Client: What is the target, and where is its site?

Consultant: It is an ATPase from Anabaena sp. FACHB-1237, possibly just one domain. The site spans helices and loops near the C-terminus, rich in aromatic side chains.

Client: The target sequence is: MDNLLSQVKAESSAINSVNIGNISIFGGADKSYESDPLMDNLLSQVKGDIAKKEAEEELRKQAEIAREKQRQAEIKAQELVKLEKQAQEWLKKLDPLSTEGLWFEGFARNYPSKLAAAIDYLNDN

The starting nanobody is: QVQLVESGGGLVQAGGSLRLSCAASERISSFKSVGWFRQAPGKEREFVAAIYGPNDYTDYADSVKGRFTISRDNNKNTISLQMNSLKPEDTAVYYCAASRRIPPFYSGEGVEHWGQGTQVTVSS

How do they meet?

Consultant: Structures and binding outcomes here are all computed, not measured. Numbering runs sequentially along each chain, without an antibody scheme. The binder's CDR2 and CDR3 cover target W103, F107 and Y121, while CDR1 reaches the terminal N125. This design is our first reference, meaning the best so far, on which each candidate is built.

Client: Is binding preserved, improved or reduced with binder substitutions D56Y, Y57G and I102L?

Consultant: Greatly reduced, in the prediction. In the reference, D56 grazes target N110, Y57 lies against target G106 and F107, and I102 nestles among target W103, F107, D120 and Y121. The candidate has no reliable pose, so blame is hard to assign.

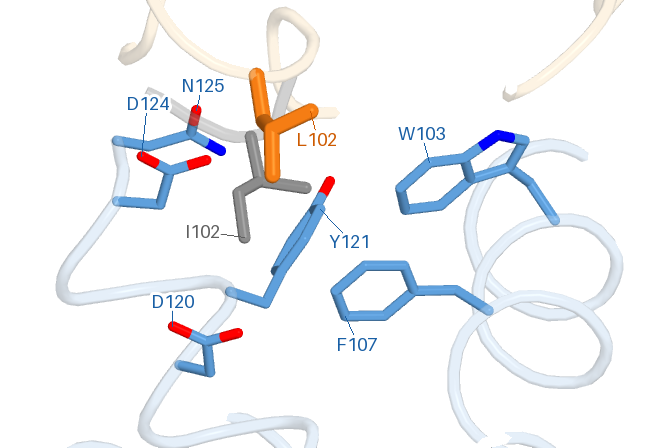
I102L near target W103, F107, D120 and Y121, with the old side chain gray, the new one orange and target residues blue. Here and below, any dashes link polar atoms that lie close in one sampled model; some don't hold up in repeat predictions, and the text doesn't count them.

Client: Do Y57V and Y106K compromise binding?

Consultant: Yes, severely, by prediction. Both remove rings, one from target G106 and F107, the other from target T99 and W103, and no dependable pose remains. Target glycine leaves an exposed patch of helix that a ring can plausibly cover better than valine.

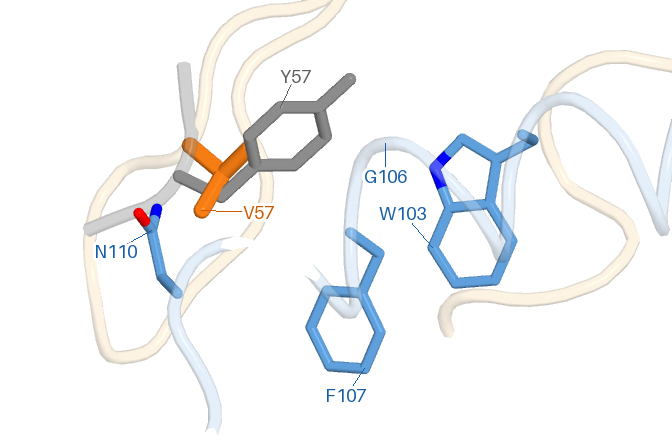
Y57V beside target W103, G106, F107 and N110.

Client: Where does the candidate with Y52F, N55Y and Y57H land?

Consultant: Far below the reference in predicted binding. Binder Y52 rests on target W103 and F107, and N55 hydrogen-bonds to the target's N110 backbone. Tyrosine may not reproduce that bond, and histidine is a smaller, more polar ring at 57, but the pose is too uncertain to tell.

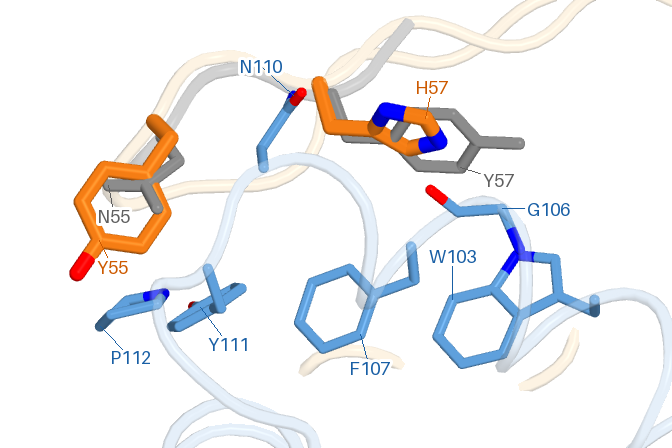
Y57H and N55Y overlaid on the reference pose, near target F107, N110 and Y111.

Client: Would Y57A with P104Q be a step backward?

Consultant: Yes, predicted binding worsens sharply, with no trustworthy pose. Alanine removes the ring covering target G106 and F107, while glutamine replaces a proline touching target W103 and Y121.

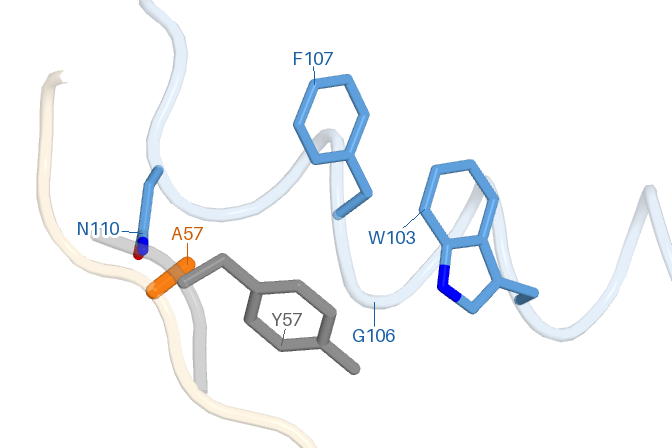
Y57A overlaid on the reference pose, near target G106 and F107.

Client: What happens to binding with P54F, Y57N and R101N?

Consultant: It is predicted to fall steeply, and placement becomes uncertain. A bulky ring replaces binder P54, which skims target Y111 and D120. Position 57 loses its ring, and 101 loses its positive charge beside target D124. Any of these could matter.

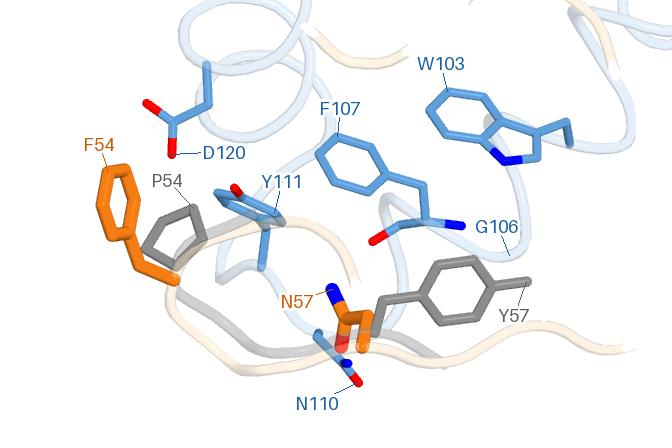
P54F and Y57N overlaid on the reference pose, near target F107, Y111 and D120.

Client: Do Y52F, P54V and I102L compromise it?

Consultant: Yes, the prediction is worse, without a reliable pose. These look mild, but they remove a hydroxyl, free the backbone at 54 and move a branch point at 102. The fit around target W103 and F107 may depend on shape as well as hydrophobicity.

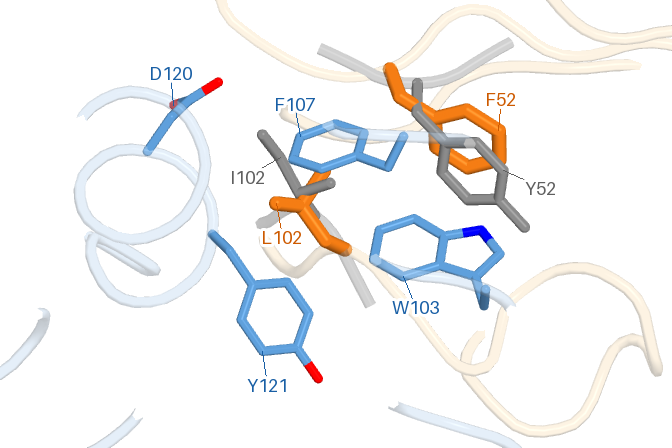
I102L and Y52F near target W103, F107, D120 and Y121.

Client: Where do R101T, P103R and P104D leave us?

Consultant: Below the reference, as modelled, with no convincing pose. CDR3 gives up the arginine beside target D124 and both prolines near target Y121. Adding aspartate near an acidic surface may also be unhelpful.

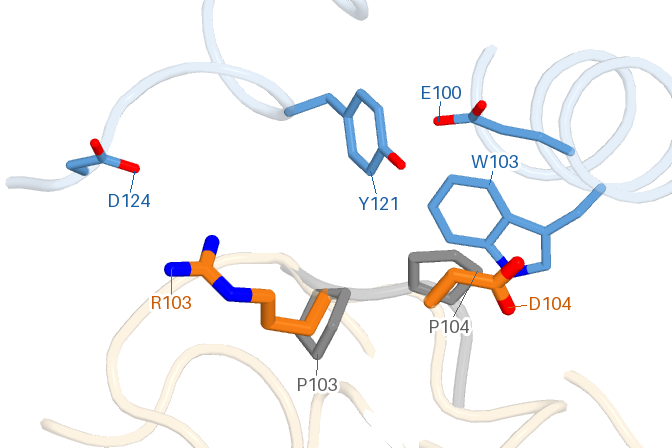
P104D and P103R overlaid on the reference pose, near target E100, W103, Y121 and D124.

Client: Would Y57F, P103R and Y106K be a step backward?

Consultant: No, a predicted step forward, and this becomes the reference. Binder F57 still covers target G106 and F107 and adds target W103, so the hydroxyl seems dispensable. Binder R103 brushes target Y121, as proline did, and now D124. Binder K106 only grazes target T99, and K32 loses its hydrogen bond to the target's N125 backbone. Better ring packing may outweigh those losses, though no substitution is isolated.

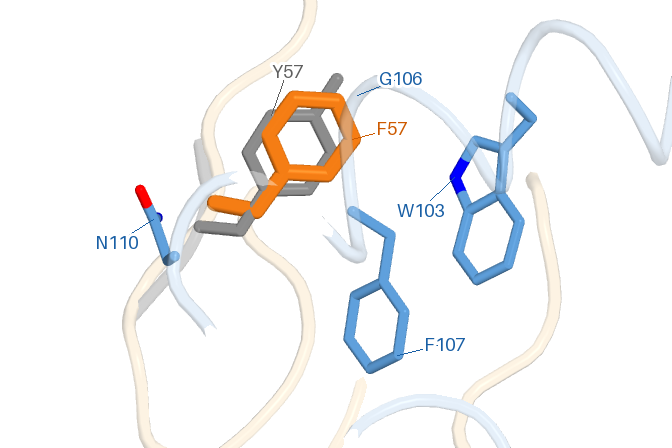
Y57F against target W103, G106 and F107.

Client: Is binding preserved, improved or reduced with Y52F, F57V and I102P?

Consultant: Heavily reduced, by prediction, with no credible pose. All three residues touch target F107 in the reference. Valine removes a ring, and proline shortens the side chain at 102 while constraining CDR3, which probably disrupts this hydrophobic cluster.

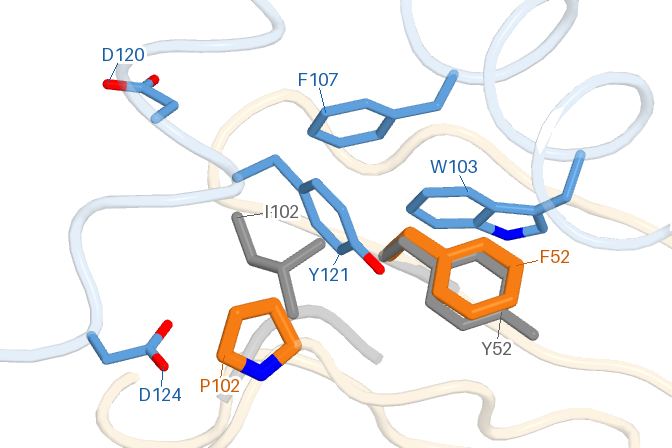
I102P and Y52F overlaid on the reference pose, near target W103, F107 and Y121.

Client: Do T58L and P104Y compromise binding?

Consultant: No, they are a predicted improvement, and both carry into the new reference. Neither new residue touches the target steadily, although binder P104 lay against target W103 and Y121. Instead, the pose shifts. Binder D59 hydrogen-bonds to target W103, and binder R103 gains a salt bridge to target E100 and a backbone-to-backbone hydrogen bond with target Y121. The benefit seems indirect, perhaps from CDR3 rearranging.

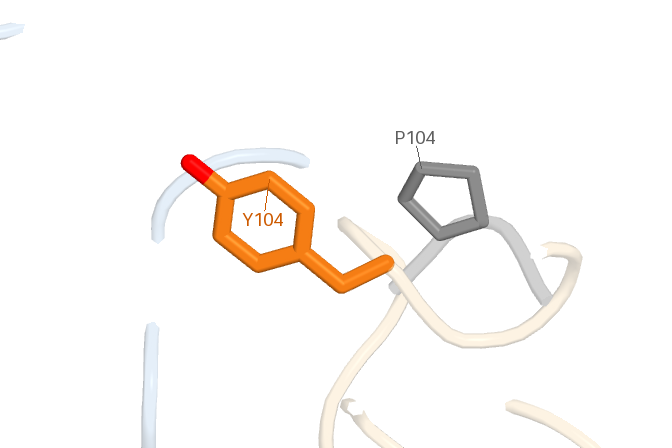
P104Y with the old binder laid onto the new pose, and no target residue close enough to draw.

Client: Where does the candidate with K32R, Y52V and R101S land?

Consultant: Far below the reference, computationally, and without a dependable pose. Position 32, lightly touching target D120, N123 and N125, stays positive. Position 52 loses its ring over target W103 and F107. Losing R101 beside target D124 is a suspect, since earlier candidates lacking it also decline.

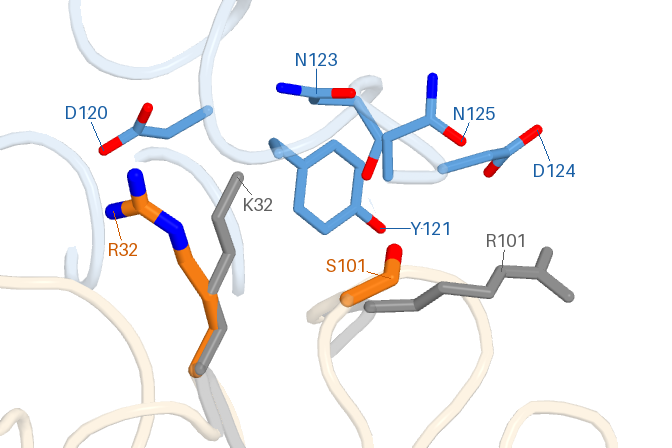
K32R and R101S overlaid on the reference pose, near target D120, N123, D124 and N125.

Client: Would P54S, F57Y and K106T be a step backward?

Consultant: Yes, a large one in predicted binding. Binder Y57 keeps the ring's contacts, but S54 and T106 lose their predecessors' light touches on the target. Binder D59 loses its hydrogen bond, and R103 trades its links to target E100 and Y121 for a salt bridge with target D124. Binder Y104 now meets target T99 and E100, apparently without compensating.

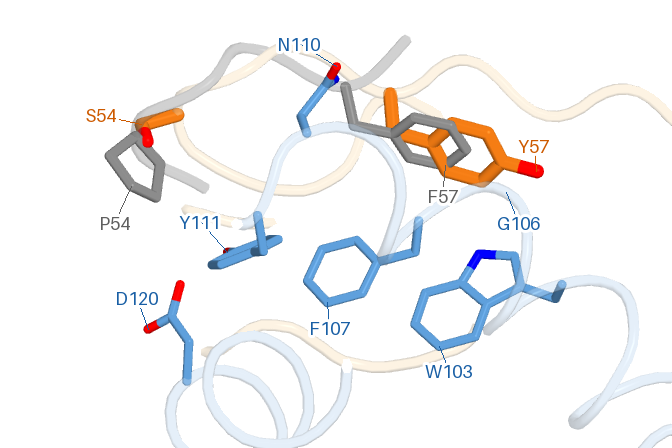
F57Y and P54S near target W103, F107, Y111 and D120.

Client: How does binding respond to Y52V, F57Y and E109S?

Consultant: It is predicted to be roughly preserved, so the reference stays. Binder V52 still touches target W103 and F107, suggesting that 52 needs no ring. Y57 keeps the same partners, and 109 has no steady contact either way. Binder P54 settles against target Y111, while R103 loses its backbone bond to target Y121.

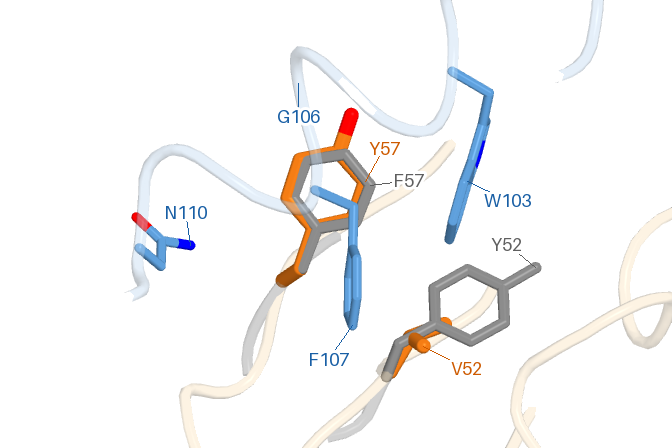
F57Y and Y52V beside target W103, G106 and F107.

Client: Do I28T, K32R and Y52M compromise binding?

Consultant: No, the prediction improves, and this becomes the reference. Binder R32 lies against target N123 and hydrogen-bonds to the N125 backbone, where lysine made only glancing contact; arginine's longer reach may help. M52 keeps target W103 but gives up F107, and 28 still has no steady contact. Binder P54 and R100 also gain contact with target Y111 and N125, respectively. The credit cannot be divided.

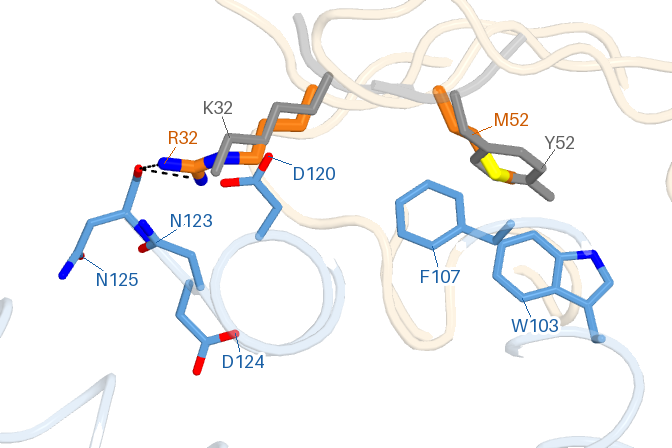
K32R and Y52M near target W103, F107, N123 and N125.

Client: Where do M52L and I102V land?

Consultant: Far below the reference in the prediction. Binder L52 keeps target W103, while V102 keeps target F107 and Y121 but loses D120. Binder P54 moves from target Y111 to D120, and N55 picks up Y111. Valine may underfill the space, though such modest changes hardly explain so large a drop.

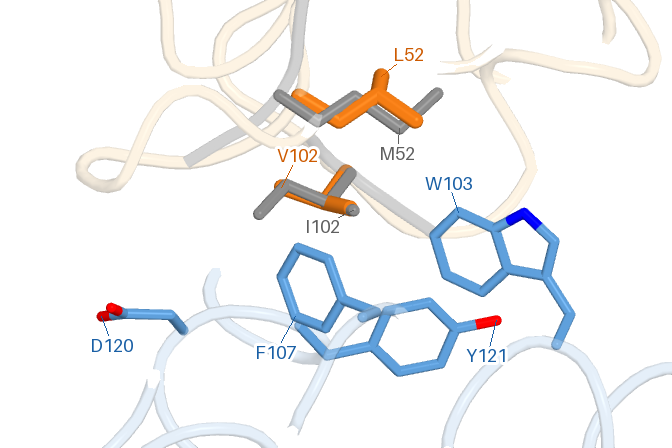
I102V and M52L near target W103, F107, D120 and Y121.

Client: Would M52V with F57Y be a step backward?

Consultant: Yes, predicted binding worsens. Binder V52 touches target F107 as well as W103, and Y57 keeps its partners, but binder R100 loses target N125. The same pair appears in the earlier candidate that ties, so its effect may depend on the surrounding residues.

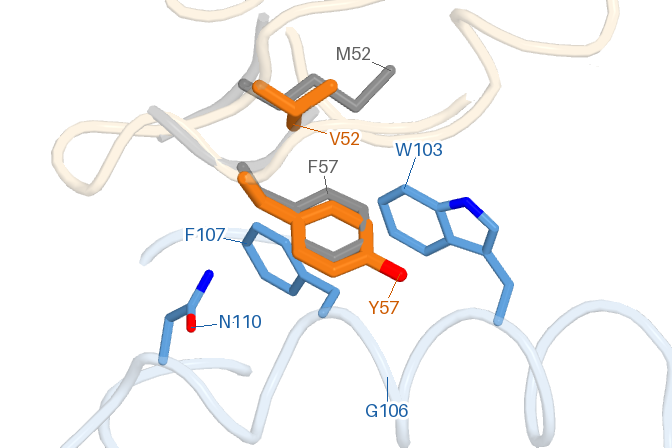
F57Y and M52V beside target W103, G106 and F107.

Client: Is binding preserved, improved or reduced with G53E and P54R?

Consultant: Much reduced, as computed. Both positions give up contact with target Y111. Binder R54 and R32 form salt bridges with target D120, and M52 reaches target F107. However, binder N55 loses its hold on target N110, and R103 its backbone bond to target Y121. The new charge pairs seem not to repay replacing a compact glycine-proline turn.

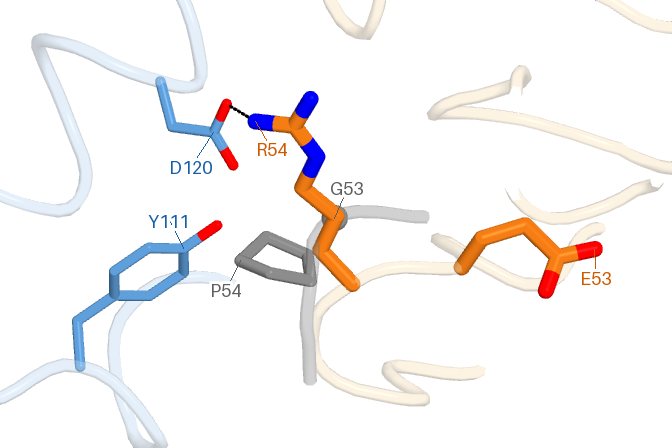
P54R and G53E near target Y111 and D120.

Client: Do R32P and F57W compromise binding?

Consultant: Yes, badly, by prediction, leaving no reliable pose. Proline cannot donate arginine's hydrogen bond to target N125, and tryptophan may be too large for the patch at target W103, G106 and F107. Either could be responsible.

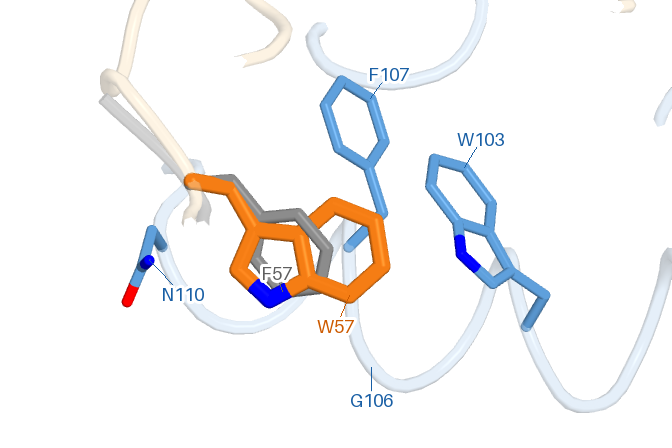
F57W overlaid on the reference pose, near target W103, G106 and F107.

Client: Which design is best overall?

Consultant: The one carrying I28T, K32R, Y52M, Y57F, T58L, P103R, P104Y and Y106K. Its predicted binding is far better than the start's, with moderate confidence in the interface. Its sequence is: QVQLVESGGGLVQAGGSLRLSCAASERTSSFRSVGWFRQAPGKEREFVAAIMGPNDFLDYADSVKGRFTISRDNNKNTISLQMNSLKPEDTAVYYCAASRRIRYFKSGEGVEHWGQGTQVTVSS

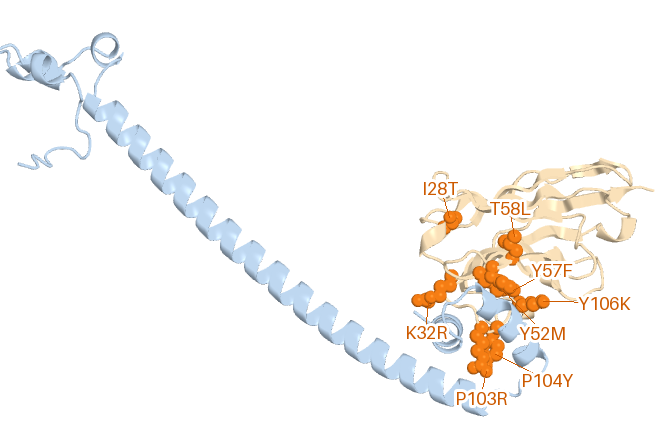
The final complex, with the target pale blue, the binder pale orange and side chains differing from the start as orange spheres.

Client: What does this target want from a binder?

Consultant: The predictions favor a hydrophobic center: phenylalanine, or sometimes tyrosine, at binder 57 over target W103, G106 and F107; isoleucine at 102 against target F107, D120 and Y121; and methionine at 52 on target W103, though other side chains can serve there.

Around it, they favor binder P54 against target Y111, N55 bonding to the target's N110 backbone, and D59 bonding to target W103. Arginines suit the acidic rim and tail: binder R32 and R100 meet target N125, and R101 forms a salt bridge with target D124. Binder R103 pairs with target E100 while lying along target W90, Y121 and L122.

They disfavor small, polar or oversized residues at 57, replacing P54, R101 or I102, and adding salt bridges at the expense of backbone hydrogen bonds. Since the substitutions always come in groups, each preference remains an inference.